# Tuning a nanobody against acyl carrier protein

The starting design was a 120-residue nanobody aimed at acyl carrier protein from Pseudomonadota. Modelling could not say with confidence how it sat on its target.

Target sequence: MSTTETLVRDFIATTFPSEDGSDHPADASLLEGGVIDSIGVLTLVTWIEEAFGFTVEDEDVLPENLDSIASIVAYIDRKQYEAGQAA

Starting nanobody: QVKLQQSGGGLVQPGGSLRLSCAASESISSFNPTGWYRQAPGNQRELVATIIISGNIYYADSVKGRFTISRDNAKNTVYLQMNNLEPGDTAVYYCNLERYIGRGETEDYWGQGTQVTVSS

Modelled complex:
């Protein structure tokens, strides 16, 4: 498990505790699974910006980027990689 | 291909200090995040501290205020300064360097492990 995934899982568990305390599969939908709602997406975006130091653009707020732990991790990794390439 | 060489562990009394080092065989500037994990016998490996390229630092609650992570890009080395050590800090400590390489793929590299033992 990557460090980025560990951080994301810790945030999800702390901010959106599951009723049964079970771990979330990395590829499972957080919205369909009831883990987060549309307001919770805003909380997630704010946390990503603060924790990883980049801006989540409005056009990036999409399910393919944010609706699973795997998607969130991939999005974060890509954005930080792109920032390193532009420098 | 990247090799990580750890050093700095050992036996120390409670309240003591140790500094762990993790030297990479190539530049660490492309790695993000970089950090330290630990694993006590019979337990899962847990994240202790990590540095993100933005400069933000994460610490596990159990080590906040006592441990300090840093990195020196010129020396290709990541450090963990451990102060006020407790018996509960006894574990094998591993440095971890990760690098996203595009298309959803991440490389990760682990040091060989350094034993830290805190005993009265």
């Amino acid at each position: 498990m990557s460090t980025t995934e560990t951080l994301v899982r810790d945030f999800i568990a702390t901010t959106f505790p599951s009723e049964d305390g079970s771990d979330h599969p990395a590829d499972a939908s957080l919205l369909e699974g009831g883990v987060i709602d549309s307001i919770g997406v805003l909380t997630l975006v704010t946390w990503i910006e603060e924790a990883f130091g980049f801006t989540v653009e409005d056009e990036d707020v999409l399910p393919e980027n944010l609706d699973s732990i795997a998607s969130i991790v991939a999005y974060i990794d890509r954005k930080q990689y792109e920032a390193g390439q532009a420098a | 291909q990247v090799k990580l060489q750890q050093s700095g562990g050992g036996l120390v009394q409670p309240g003591g200090s140790l500094r762990l080092s993790c030297a990479a065989s190539e530049s660490i500037s492309s790695f993000n995040p970089t950090g330290w994990y630990r694993q006590a016998p019979g337990n899962q490996r847990e994240l202790v501290a990590t540095i993100i390229i933005s400069g933000n630092i994460y610490y596990a609650d159990s080590v906040k205020g006592r441990f300090t992570i840093s990195r020196d890009n010129a020396k290709n080395t990541v450090y963990l300064q451990m102060n006020n050590l407790e018996p509960g800090d006894t574990a094998v400590y591993y440095c971890n360097l990760e690098r996203y390489i595009g298309r959803g793929e991440t490389e990760d590299y682990w040091g060989q492990g350094t034993q830290v033992t805190v005993s009265s």

All binding effects described here were predicted from computed structures, and none was measured. Residues are numbered sequentially along each chain, not by an antibody scheme. Each mutant carried one swap and was compared with the incumbent, the best design up to that point.

## N56→R

The binder's N56, in CDR2, had no contacts that could be trusted. Compared with the incumbent, the arginine mutant showed a loss of predicted affinity. Its placement stayed uncertain, so the cause was unclear.

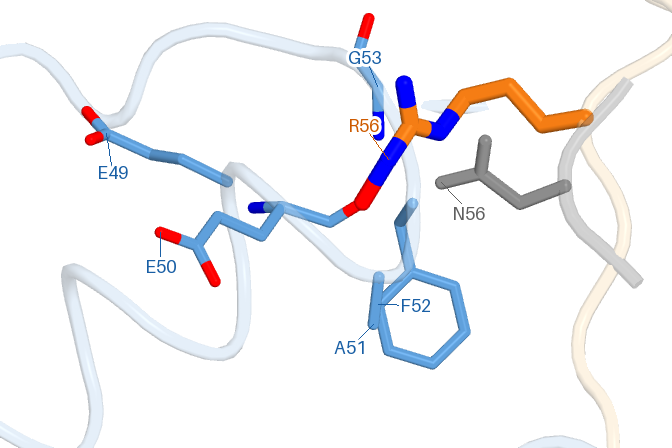
N56→R near target E50, A51, F52 and G53, with the old side chain in gray, the new one in orange and the target's residues in blue. Dashes in these pictures mark polar contacts in a single prediction; the text goes by what most predictions agree on, which may be fewer bonds.

## Y58→R

The binder's Y58, also in CDR2, had no established partner. With arginine there, contact with the target was expected to weaken. Trading an aromatic ring for a flexible, charged chain left the complex unresolved.

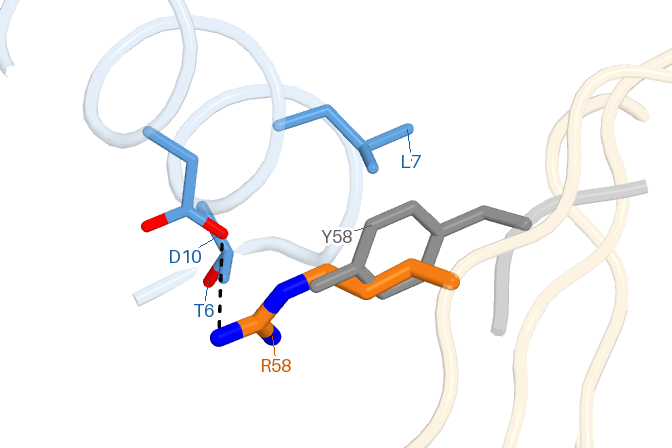
Y58→R with target T6, L7 and D10.

## N56→L

The binder's N56, still without known contacts, became leucine, which is similar in size but cannot hydrogen-bond through its side chain. The predicted outcome was a decline in binding. No dependable arrangement emerged to explain it.

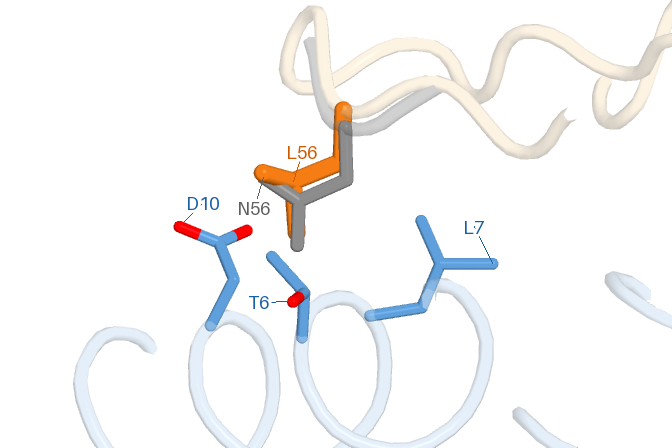
N56→L with target T6, L7 and D10, the old binder laid onto the new pose.

## I52→S

What the binder's I52 touched from CDR2 was unknown. Against the incumbent, the serine mutant lost predicted affinity. It too lacked a reliable pose, though the loss of hydrophobic bulk may have mattered.

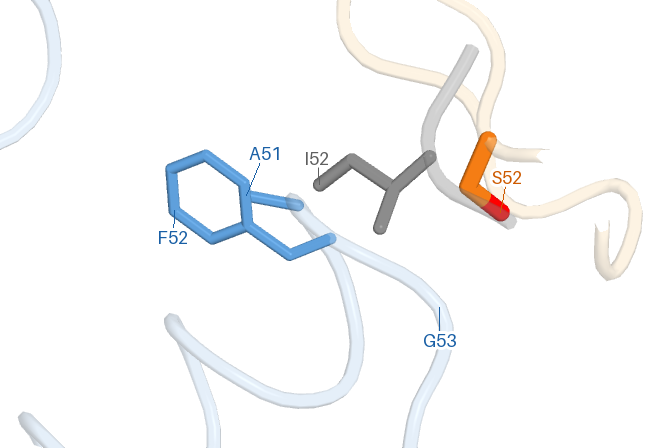
I52→S with target A51, F52 and G53, the old binder laid onto the new pose.

## I52→T

The same unplaced isoleucine became threonine, which keeps the branching but is smaller and more polar. The modelled interaction weakened. The pose remained doubtful, and branching alone seemed a poor substitute for size.

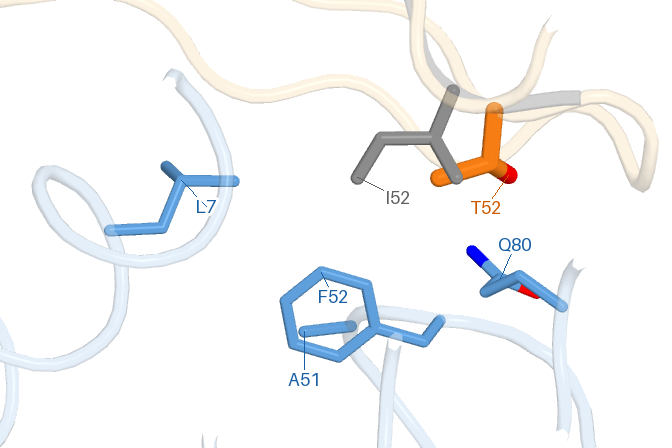
I52→T with target L7, A51, F52 and Q80.

## E98→H

The binder's E98, in CDR3, had no assignable contacts and was swapped for histidine. Predicted binding declined. The swap removed a negative charge, but without a settled complex its role could not be read.

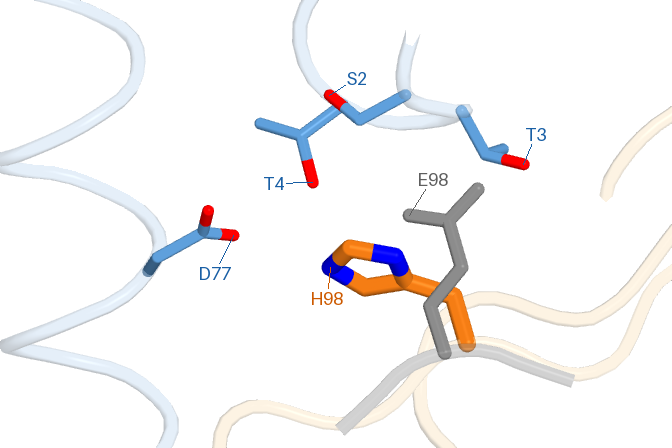
E98→H with target S2, T3, T4 and D77.

## S54→T

The binder's S54, in CDR2, likewise had no known partner. Relative to the incumbent, the threonine mutant showed a large gain in predicted affinity, and it became the new incumbent.

The nanobody now took a well-defined position, with T54 hydrogen-bonding to target Q80 and to the backbone of target F52. Threonine keeps serine's hydroxyl and adds a methyl group that restricts its motion, which may have held it ready for these bonds.

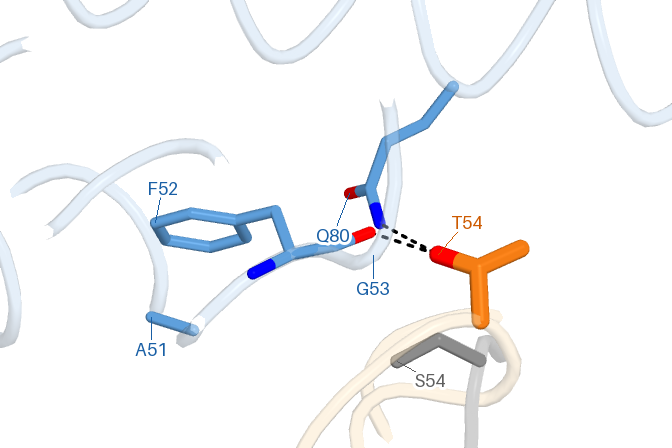
S54→T with target A51, F52, G53 and Q80.

## I52→A

In the new incumbent, the binder's I52 rested against target L7 and F52. With alanine in its place, the interaction was expected to weaken sharply. The defined pose vanished. As with serine and threonine, the side chain was probably too small to cover this hydrophobic patch.

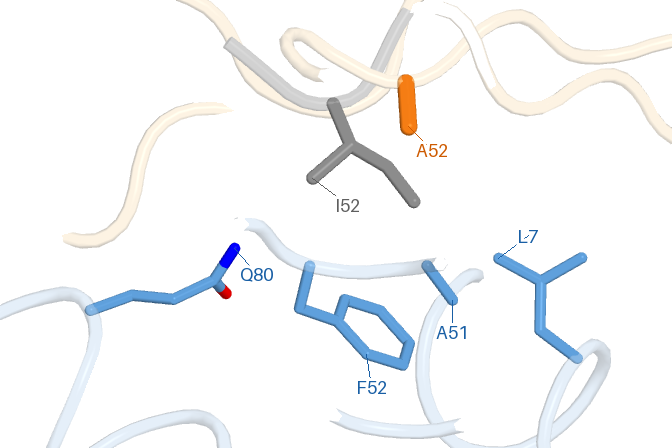
I52→A with target L7, A51, F52 and Q80.

## I52→Y

The binder's I52, lying against target L7 and F52, was next enlarged to tyrosine. The predicted outcome was an improvement, and this mutant took over as incumbent, keeping T54.

Y52 retained both contacts, reached target Q80 and hydrogen-bonded to target T4. Nearby, the binder's I53 met target G84, and its N56 settled against target A51 and F52. In exchange, the binder lost L47's contact with target T6, N96's hydrogen bond to target T3, and a backbone-to-backbone bond between N56 and target A51. A large ring tipped with a hydroxyl seemed to suit a hydrophobic patch with a polar rim.

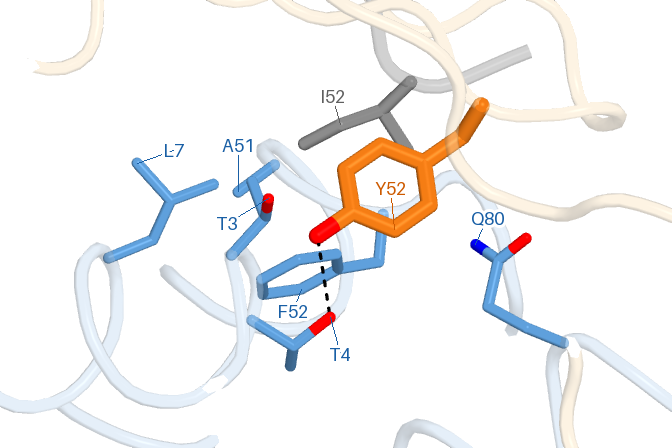
I52→Y with target T3, T4, L7, A51, F52 and Q80.

## Y58→D

The binder's Y58 leaned on target L7. Compared with the incumbent, the aspartate mutant showed a large loss of predicted affinity. It could no longer be placed reliably, perhaps because a short, charged group makes poor cover for a leucine.

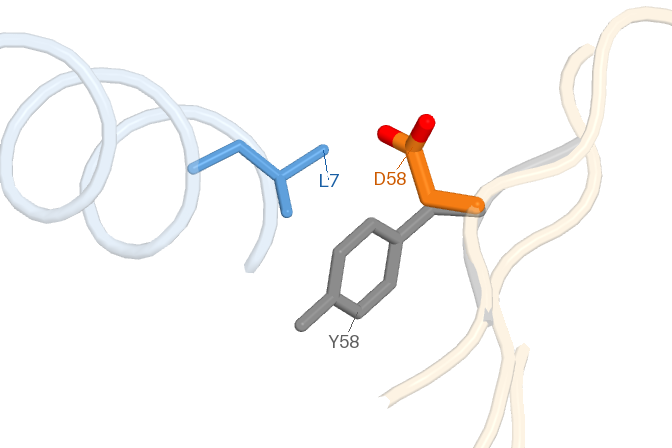
Y58→D with target L7, the mutant laid onto the earlier design's pose.

## P33→F

The binder's P33, in CDR1, touched target T3. With phenylalanine there, modelled binding weakened greatly. F33 still touched T3, but the binder lost contacts from L47 to target L7 and from I53 to target G84, along with T54's hydrogen bond to target Q80. The bulky ring may have pushed the surfaces out of register, or the loop may have needed proline's rigidity.

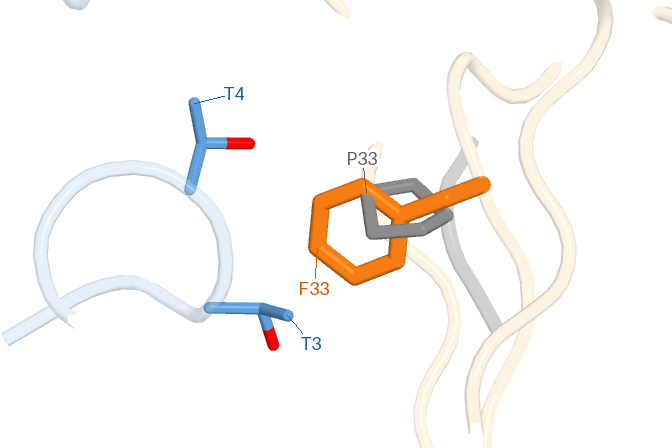
P33→F with target T3 and T4.

## Y100→W

The binder's Y100, in CDR3, lay against target D77 and Y81 and was swapped for tryptophan. Predicted binding was essentially unchanged, so the incumbent stayed. W100 kept both contacts and added target R78. Either aromatic ring apparently served here, and the extra contact brought no clear benefit.

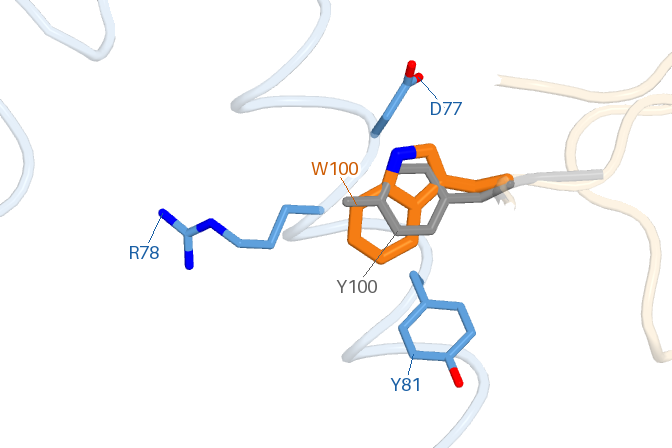
Y100→W with target D77, R78 and Y81.

## Y58→I

The binder's Y58, the neighbor of target L7, became isoleucine. Against the incumbent, this mutant lost much predicted affinity. I58 touched target L7 and A51, but hydrogen bonds disappeared from the binder's T54 to target Q80 and from its N56 to the backbone of target G53. Hydrophobicity alone was apparently insufficient, and tyrosine's shape may have helped seat the whole loop.

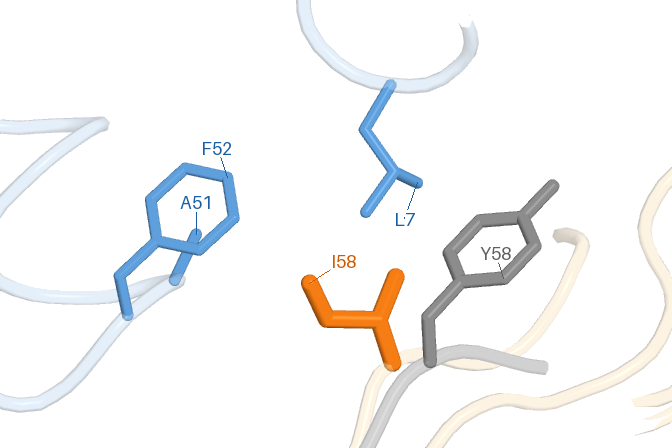
Y58→I with target L7, A51 and F52.

## G102→R

The binder's G102, in CDR3, made no lasting contact with the target. With arginine there, the interaction was expected to strengthen, and the mutant became the incumbent.

R102 made no lasting contact either. Instead, the binder's N32 and R103 gained hydrogen bonds to the backbones of target Q80 and E64, respectively, and its Y100 reached target R78. The effect therefore looked indirect: replacing glycine may have stiffened the loop, and positive charge may have suited this acidic target.

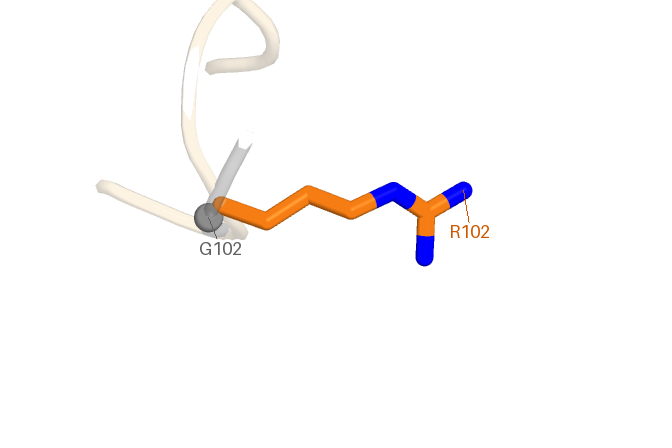
G102→R, with no target residue near enough to be drawn.

## Y58→K

The binder's Y58, still against target L7, was swapped for lysine. The predicted outcome was a steep decline, and the pose became uncertain. Like arginine, aspartate and isoleucine, lysine lacks the flat ring that this position seemed to need.

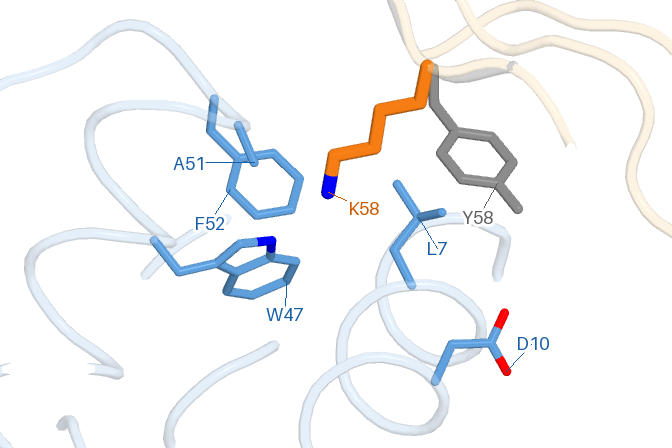
Y58→K with target L7, D10, W47, A51 and F52, the mutant laid onto the earlier design's pose.

## T50→N

The binder's T50, in CDR2, sat against target T3. Compared with the incumbent, the asparagine mutant showed a large loss of predicted affinity. No trustworthy pose remained. A longer, more polar amide may have fitted poorly where compact threonine had nestled.

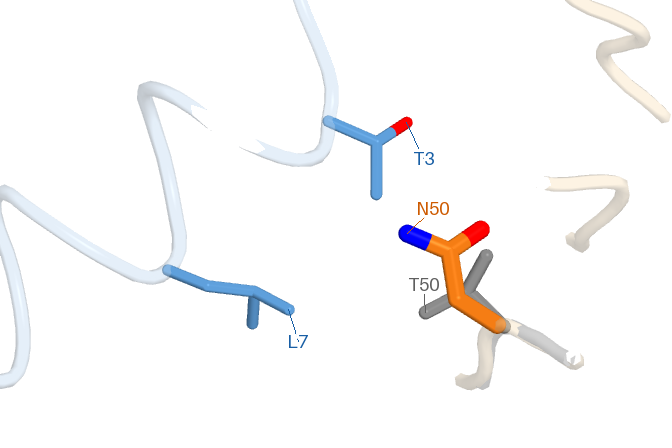
T50→N with target T3 and L7.

## The resulting design

The best design carried S54→T, I52→Y and G102→R. Its predicted binding was far better than the starting nanobody's, and its interface was modelled with confidence.

Final nanobody: QVKLQQSGGGLVQPGGSLRLSCAASESISSFNPTGWYRQAPGNQRELVATIYITGNIYYADSVKGRFTISRDNAKNTVYLQMNNLEPGDTAVYYCNLERYIRRGETEDYWGQGTQVTVSS

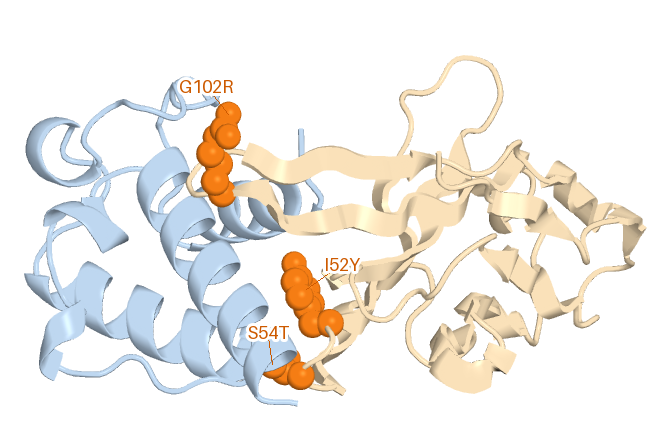
The whole final complex, with the target in pale blue, the binder in pale orange and the side chains that differ from the start as orange spheres.

## What this target wants from a binder

The predictions favored a CDR2 that covered target L7 and F52 and hydrogen-bonded around them. On the binder, that meant tyrosines at 52 and 58, threonine at 54 to engage target Q80 and the F52 backbone, and asparagine at 56. In the final model, that asparagine bonded to the backbones of target E50, A51 and G53, which may explain why arginine and leucine fared worse.

Target T3 formed another anchor. The binder's P33, T50 and framework L47 enclosed it, while E98 and framework Y37 hydrogen-bonded to it. The models preferred compact side chains at binder positions 33 and 50, and glutamate over histidine at 98. In CDR3, they accepted either tyrosine or tryptophan at 100, against target D77, R78 and Y81, and favored arginine over glycine at 102.

The predictions argued against shrinking binder position 52, removing the ring at 58, adding bulk at 33 or putting asparagine at 50. They also warned against judging a swap by its own contacts, since a side chain could keep its partner while its neighbors lost theirs.